# Editing an antibody against a bacterial DUF503 protein

The binder, an antibody Fv, covers a patch of strands on a bacterial DUF503 domain-containing protein, with a helix on one side and a loop on the other. All structures and outcomes here are computed, not measured in a lab.

Target: MIIGVRTFDLYIPGCRSLKEKRFVVKSLRDKIRSRFNVSVAEVDHHDLWQRVKIAVVVVNTSADYTNGLLDKVLQIVESERRVNIIEIQTELL

Starting binder: VH: EVQLEESGGGLVTPGGSLRLSCAASGYTSRNYNMSWVRQTPEKRLEWVAFIMPLSSRISYPDTVKGRFTISRDDAKNTLYLQMSSLQSEDTAMYYCTRLSLVLKDYWGRGTTLTVSS VL: QAVVTQESALTTSPGETVTLTCRSSTGAITDYDNANWVQEKPDHLFTGLIGAASNRLAGVPVRFSGSLIGGKAALTITGAQTEDEAIYFCALFSNAKYVFGGGTKLTVL

Folding the sequences together gives this model.
Amino acid sequence: MIIGVRTFDLYIPGCRSLKEKRFVVKSLRDKIRSRFNVSVAEVDHHDLWQRVKIAVVVVNTSADYTNGLLDKVLQIVESERRVNIIEIQTELL
Amino acid sequence: EVQLEESGGGLVTPGGSLRLSCAASGYTSRNYNMSWVRQTPEKRLEWVAFIMPLSSRISYPDTVKGRFTISRDDAKNTLYLQMSSLQSEDTAMYYCTRLSLVLKDYWGRGTTLTVSS
Amino acid sequence: QAVVTQESALTTSPGETVTLTCRSSTGAITDYDNANWVQEKPDHLFTGLIGAASNRLAGVPVRFSGSLIGGKAALTITGAQTEDEAIYFCALFSNAKYVFGGGTKLTVL
Repeated sequence: MIIGVRTFDLYIPGCRSLKEKRFVVKSLRDKIRSRFNVSVAEVDHHDLWQRVKIAVVVVNTSADYTNGLLDKVLQIVESERRVNIIEIQTELL
Repeated sequence: EVQLEESGGGLVTPGGSLRLSCAASGYTSRNYNMSWVRQTPEKRLEWVAFIMPLSSRISYPDTVKGRFTISRDDAKNTLYLQMSSLQSEDTAMYYCTRLSLVLKDYWGRGTTLTVSS
Repeated sequence: QAVVTQESALTTSPGETVTLTCRSSTGAITDYDNANWVQEKPDHLFTGLIGAASNRLAGVPVRFSGSLIGGKAALTITGAQTEDEAIYFCALFSNAKYVFGGGTKLTVL
């Protein structure tokens, strides 16, 4: 059993409210979950308008498949024009 | 203590090639965006390469695209700049950087490249 | 490609407030341009001051502030000190690309 975890620390330029932040985060989460069977959660910076950390978690039997899926998730996050990636961490358990 | 240390600079004739290295210590560079920035003899700063974690996105300005290649060896915590088809306009001090929108920036000491006949 | 333009030189005195500006040839600078400010002191000592227009980076004195004003990025030094004599570069970050301005030489007399 392989548990893949990738966290994305993100900056949201021009975001002026928690409501506006929630729209951006929800849009990104929905894009990821529509494509892949993964769990997505906001895990830090809850009180900041322009900052969010999200975690993406997947369970599989293959490390190669898990890394490939997380790389496709990264492509979605990287292509989101409303966010800038500050930090990425990855762990396979 | 975070340190970025560039190496591999030197004198090259026009058309030549050179690889710069940047050894990072005191932090895990693989998790962050990294860039190469050069300062020309005229004291202008020019960005020349950008790489995201896991090499997920790489970008260059038009002035070096096709001639320069940024890469990273995450096991060695090391950043590279492979340069080819070098011209006199590439003469500069080259800096390895971790530039951030919200975190502390890190700059190396720089390594000098001179392109001259 | 965008050209980023800064004042070539400014002079101020200790205790004065001075504002450096940064403009883009392609139009108004917005939050999505993520303007950054970098200080250069002798010998090749680079220090990041401001990220994303207004974020003061760790360890930067509170007298430095960044803002967007009238379509320009601005670096304001409130109560300039003699050690603030330096070259200040603006850089825009968008689409995984940086564009640096030409730098402003600040003299503090």

H: and L: mark the binder's heavy and light chains, each numbered sequentially, and unprefixed residues belong to the target. Each design is built on and compared with the reference, the best design so far.

## L:F93L

Q: Does L:F93L make the binder less effective?

A: Yes, it is predicted to be far less effective. L:F93, in CDR-L3, only grazes N84, yet with leucine there is no reliable pose. The ring may support the surrounding binder loops.

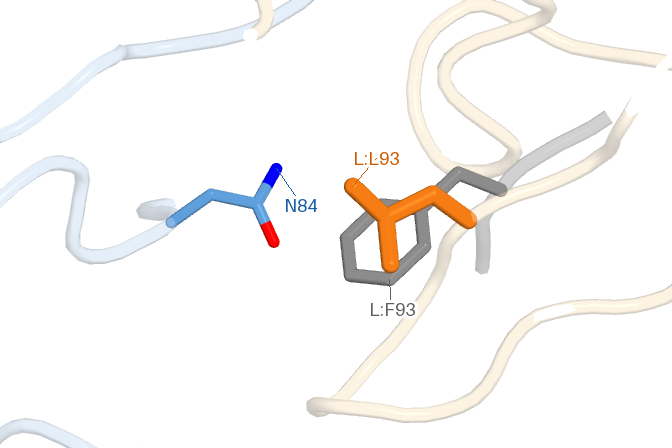
L:F93L is shown near N84, with the old side chain gray, the new one orange and target residues blue. These views use one predicted model apiece and draw its polar contacts as dashes; some don't hold up in repeat predictions, and the text doesn't count them.

## H:I58T

Q: Would H:I58T disrupt binding?

A: No, it enhances predicted binding and becomes the reference. Neither side chain at this CDR-H2 position keeps hold of the target, but its neighbours shift. H:P53 gains I85, H:L54 gains I88, and H:S56 forms a hydrogen bond to E78 as H:R57 leaves that residue. The benefit probably comes from how the loop settles.

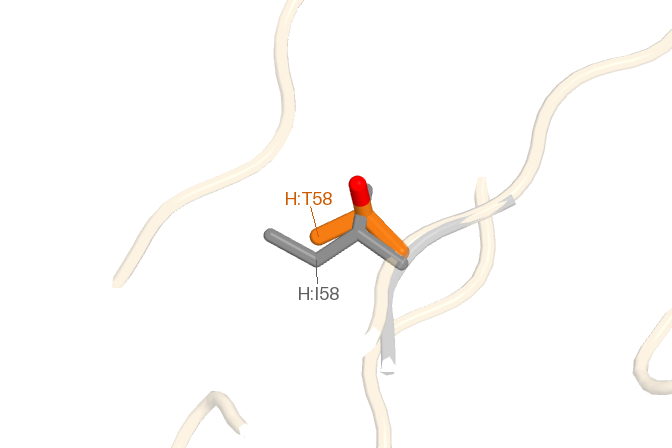
H:I58T is shown with no target residue close enough to draw.

## H:N31Y + L:N55L

Q: Does H:N31Y + L:N55L compromise binding?

A: Yes, severely, in the prediction. In CDR-H1, tyrosine keeps H:N31's packing and backbone hydrogen bond with I88 and adds Q89. In CDR-L2, leucine loses L:N55's faint touch on Y11. Meanwhile H:P53 lets go of I85 and H:L54 of I88, so the pair may unsettle CDR-H2.

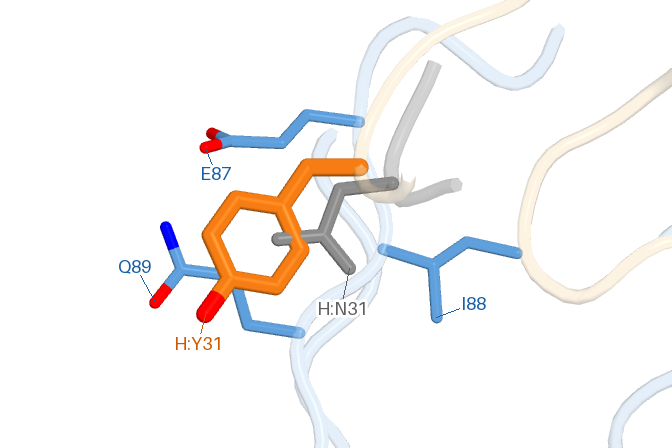
H:N31Y is shown beside E87, I88 and Q89.

## H:Y32H + L:Y32R

Q: Is H:Y32H + L:Y32R a favourable change?

A: No, it is computed to be highly unfavourable. In the reference, H:Y32 of CDR-H1 lies against E87 and hydrogen-bonds to it, while L:Y32 of CDR-L1 rests on P13. The variant has no dependable pose, and either replacement could be responsible.

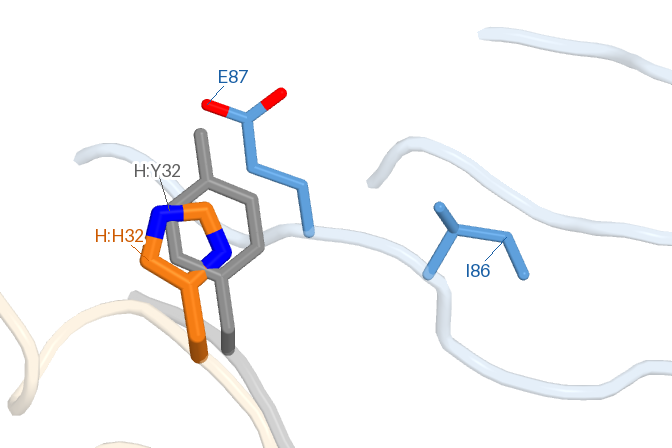
H:Y32H is shown near I86 and E87, laid onto the reference pose.

## H:P53A + L:N95D

Q: Does H:P53A + L:N95D leave the binder less effective?

A: No, it is predicted to be more effective, and both edits join H:I58T in the reference. H:P53 touches I85 and I88, whereas alanine keeps only I88. Position L:95, in CDR-L3, has no lasting contact before or after. The contacts do not explain the gain, and neither edit can take the credit alone.

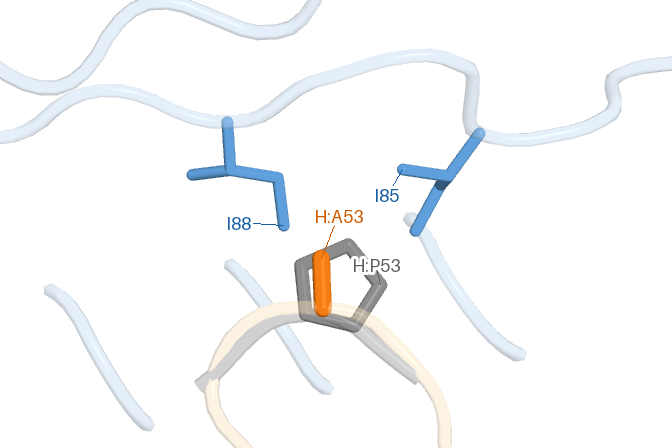
H:P53A is shown beside I85 and I88.

## H:S56K + L:D31M

Q: Would H:S56K + L:D31M disrupt binding?

A: Yes, modelled binding is badly disrupted. At H:56, lysine stays on L74 but trades the hydrogen bond to E78 for a salt bridge with D71. H:R57 pairs with E78, and H:M52 replaces H:L54 against L74. In CDR-L1, methionine keeps G14 but loses L:D31's contact with P13 and its salt bridge to R16. The new charge pairs apparently cannot offset the losses.

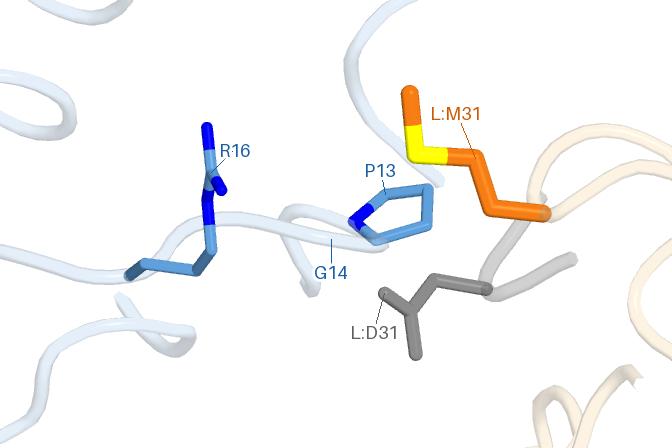
L:D31M is shown with P13, G14 and R16.

## H:L101Y

Q: Is binding compromised by H:L101Y?

A: Yes, predicted binding falls sharply. H:L101, in CDR-H3, nestles against Y11, N84 and I86. Tyrosine keeps Y11 and N84 but loses I86, suggesting that a branched aliphatic side chain fits this spot better than a long, flat ring.

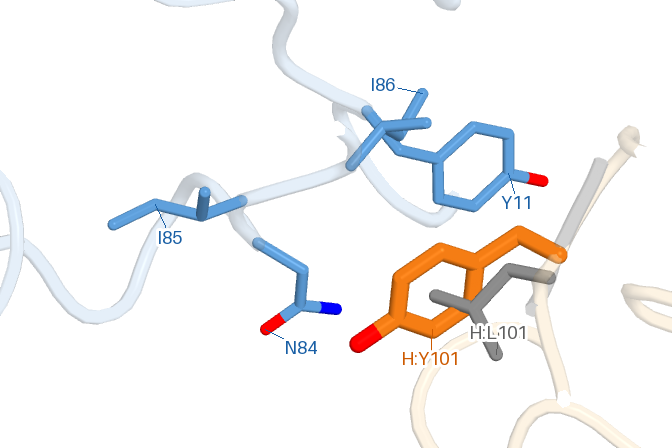
H:L101Y is shown among Y11, N84, I85 and I86.

## L:A52L

Q: Does L:A52L favour binding?

A: No, the prediction is strongly unfavourable. The methyl group of L:A52, in CDR-L2, sits against Y11. With leucine no convincing pose emerges, probably because there is little room beside the target's ring.

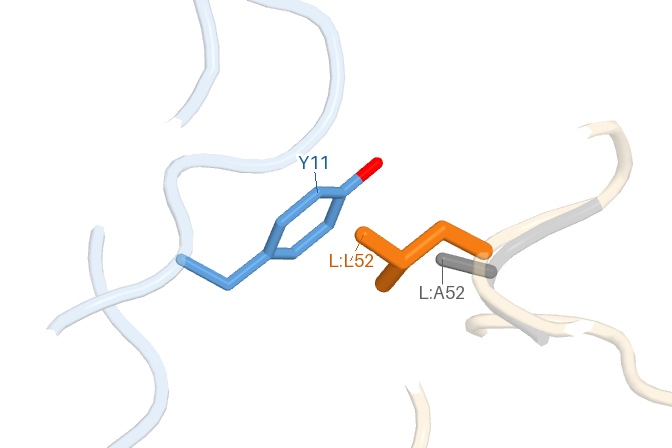
L:A52L is shown next to Y11, laid onto the reference pose.

## H:Y32L

Q: Does H:Y32L render the binder less effective?

A: Yes, it is expected to be less effective. Leucine still lies against E87 but cannot make tyrosine's hydrogen bond. An acidic side chain on the target plausibly needs a polar partner as well as cover.

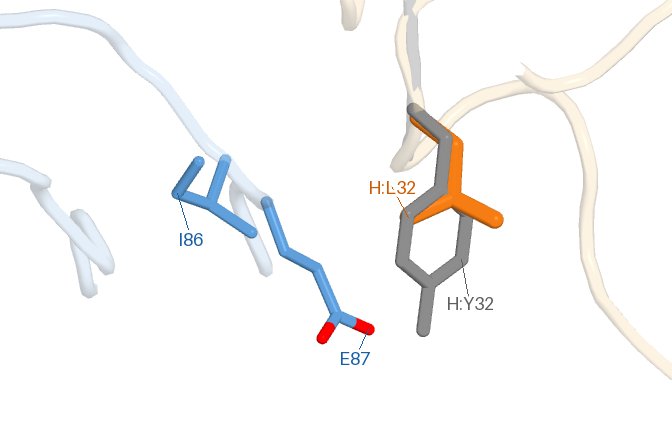
H:Y32L is shown beside I86 and E87.

## H:M52N + L:Y32W

Q: Would H:M52N + L:Y32W disturb binding?

A: Yes, computed binding is much weaker. H:M52, in CDR-H2, rests against E78 in the reference, and asparagine hydrogen-bonds to it instead. Tryptophan at L:32 keeps P13 and adds G14 and R82, while H:S56 slips off L74. The added contacts look helpful, and the one loss does not clearly explain so large a drop.

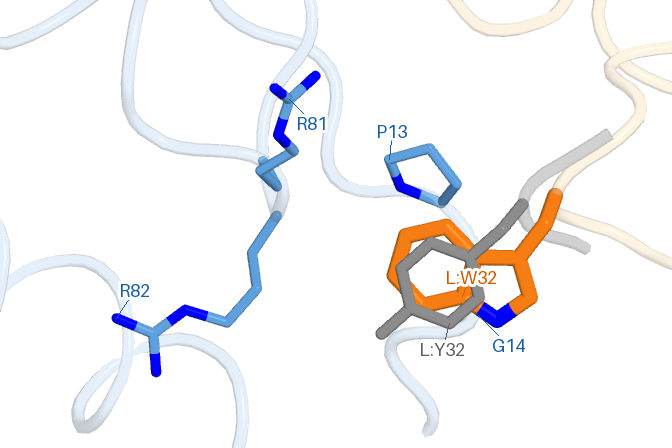
L:Y32W is shown with P13, G14, R81 and R82.

## L:A53T

Q: Does L:A53T compromise binding?

A: No, predicted binding is about the same, and the edit is not kept. Neither alanine nor threonine at this CDR-L2 position engages the target consistently, which may explain the tolerance.

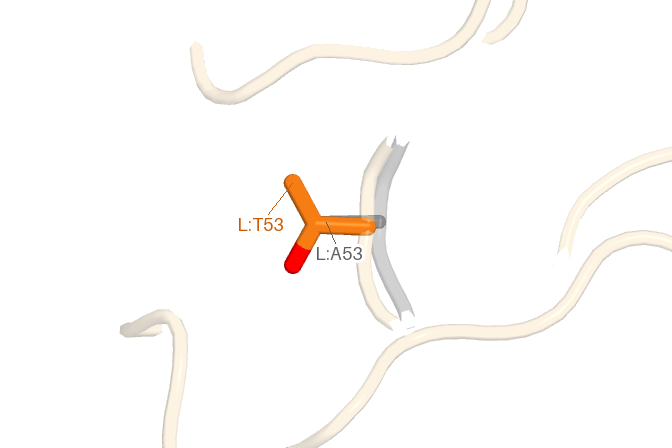
L:A53T is shown with no target residue within drawing range.

## H:N31F

Q: Is H:N31F a favourable change?

A: No, it is modelled as very unfavourable. Like tyrosine earlier, phenylalanine retains the backbone bond and packing with I88 and reaches Q89. Here the edit stands alone, so the ring is enough to do the harm. The contacts do not show why, though a small polar residue may suit this strand better.

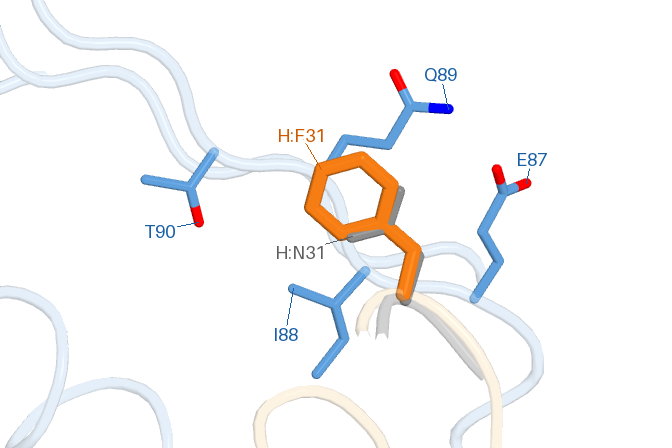
H:N31F is shown along E87, I88, Q89 and T90.

## H:N31F + H:L54V

Q: Does H:N31F + H:L54V make the binder less effective?

A: Yes, far less effective by prediction, and no trustworthy pose is found. In the reference H:N31 holds I88, and H:L54 spans R6, L74 and I88. Valine has less reach, but H:N31F is already damaging alone, so valine's share is unknown.

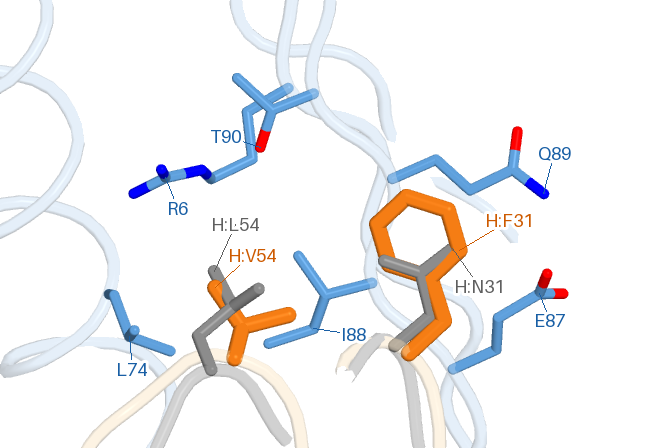
H:N31F + H:L54V is laid onto the reference pose near R6, L74 and E87 to T90.

## H:N33Y + H:M52E

Q: Would H:N33Y + H:M52E disrupt binding?

A: Yes, predicted binding suffers greatly, and the complex cannot be placed with confidence. In the reference H:N33, in CDR-H1, hydrogen-bonds to the backbone of I85, and H:M52 meets E78. Tyrosine may be too large for that close approach, and glutamate may repel E78, but the two effects are not separated.

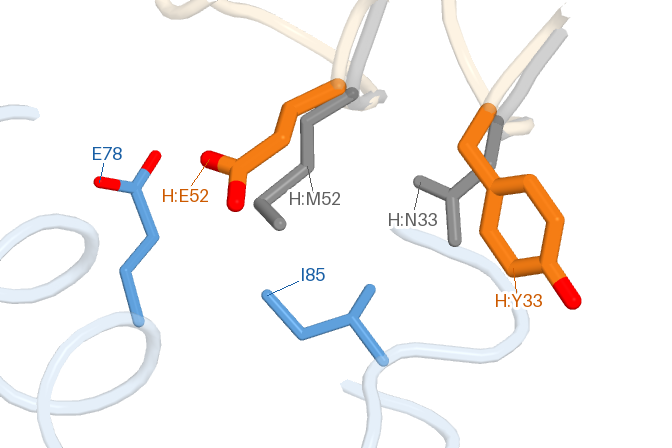
H:N33Y + H:M52E is laid onto the reference pose beside E78 and I85.

## H:L103V

Q: Is binding compromised by H:L103V?

A: Yes, heavily, in the model. H:L103, in CDR-H3, presses on I86, whereas valine loses it and only brushes R51. One carbon less seems to leave the side chain short of its hydrophobic partner.

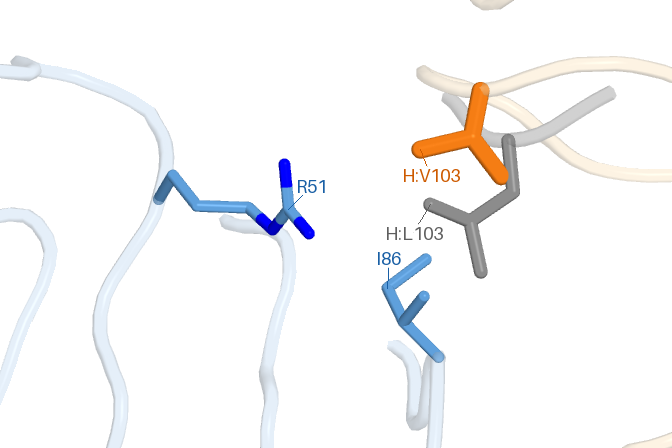
H:L103V is shown with R51 and I86.

## H:L54I + H:S100Y

Q: Does H:L54I + H:S100Y favour binding?

A: No, it is predicted to be unfavourable. Isoleucine keeps L74 and I88 but loses R6. In CDR-H3, tyrosine settles on I86, which H:S100 hardly reaches. However, H:L101 loses I86, H:V102 loses R51 and H:S56 loses L74. The ring may displace its neighbours, though either edit could contribute.

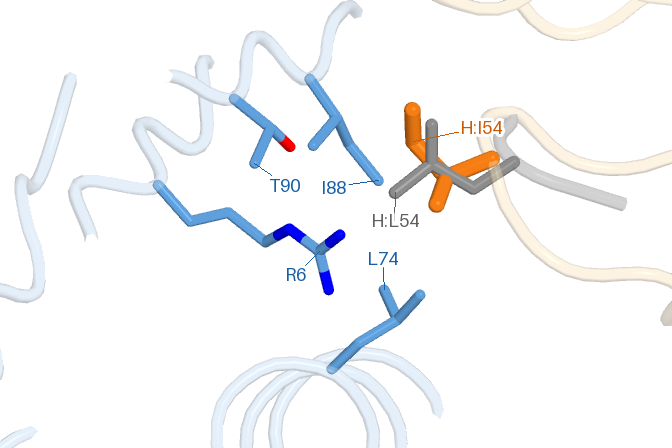
H:L54I is shown among R6, L74, I88 and T90.

## L:F93W

Q: Does L:F93W leave the binder less effective?

A: Yes, computed binding is weaker. Tryptophan turns phenylalanine's glancing touch on N84 into real packing, to no benefit. It costs less than leucine did, suggesting that this position prefers a ring, ideally of phenylalanine's size.

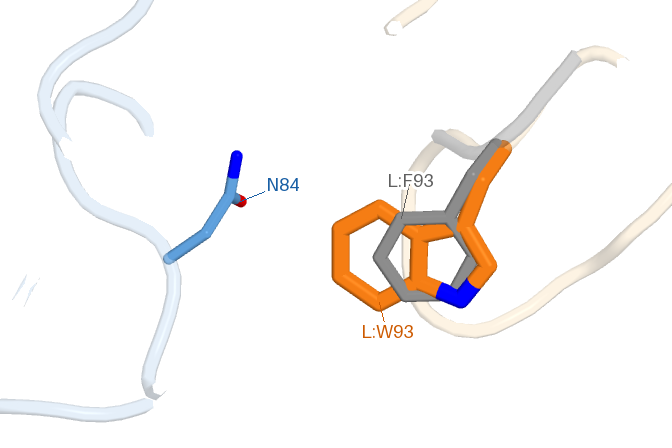
L:F93W is shown beside N84.

## H:L103Y + L:D31K

Q: Would H:L103Y + L:D31K disrupt binding?

A: Yes, predicted binding is severely disrupted. Tyrosine stays on I86 and adds hydrogen bonds to D9 and R51. Lysine keeps P13 and G14 but loses the salt bridge, putting a positive charge near R16. That reversal is a likely cause, although the tyrosine is not tested alone.

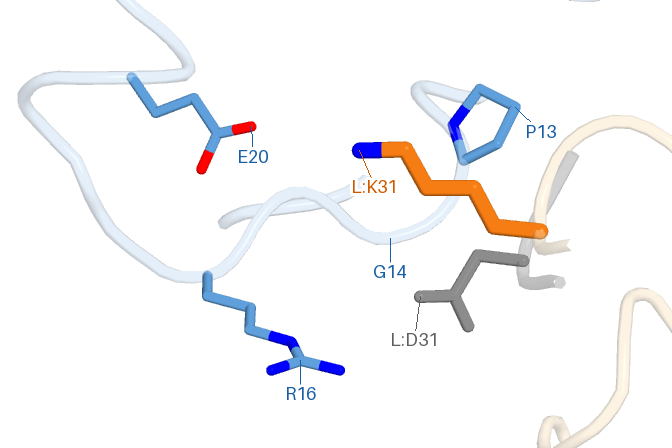
L:D31K is shown with P13, G14, R16 and E20.

## The best design

The best design carries H:I58T + H:P53A + L:N95D. Its predicted binding is far better than that of the starting binder, and its interface is modelled with confidence.

Final binder: VH: EVQLEESGGGLVTPGGSLRLSCAASGYTSRNYNMSWVRQTPEKRLEWVAFIMALSSRTSYPDTVKGRFTISRDDAKNTLYLQMSSLQSEDTAMYYCTRLSLVLKDYWGRGTTLTVSS VL: QAVVTQESALTTSPGETVTLTCRSSTGAITDYDNANWVQEKPDHLFTGLIGAASNRLAGVPVRFSGSLIGGKAALTITGAQTEDEAIYFCALFSDAKYVFGGGTKLTVL

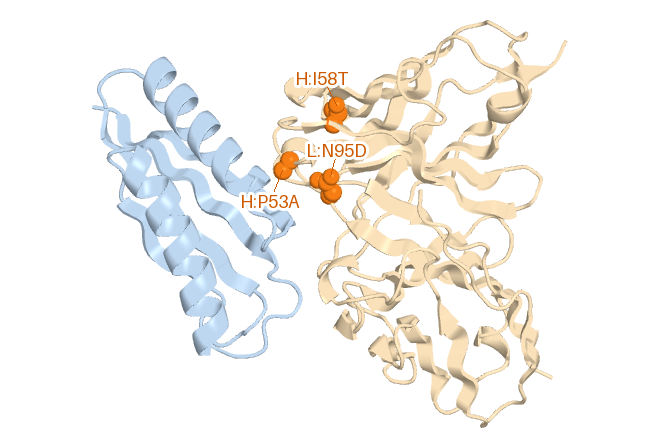
The whole final complex is shown with the target pale blue, the binder pale orange and the changed side chains as orange spheres.

## What this target wants from a binder

The predictions favour aliphatic side chains over Y11 and I86, supplied by H:L101, H:V102 and H:L103. Leucine beats tyrosine at H:101 and valine at H:103. Beside Y11, they favour a small residue at L:52, and near N84, phenylalanine at L:93.

Along the strand from I85 to I88, the favoured design uses polar partners. H:N33 bonds to the I85 backbone, H:Y32 to E87, and H:N31 pairs backbone to backbone with I88. Toward the helix, H:L54 spans L74 and I88, while H:M52 and H:S56 meet E78. At the loop, L:Y32 rests on P13 and the acidic L:D31 pairs with R16. Both designs that remove this charge fare much worse, though each carries a second edit.

The predictions argue against rings at H:31, bulk at L:52, losing the hydrogen bond from H:32, and adding contacts for their own sake. Both gains come from designs that edit CDR-H2, one together with a CDR-L3 edit, and leave the main hydrogen bonds and hydrophobic anchors in place.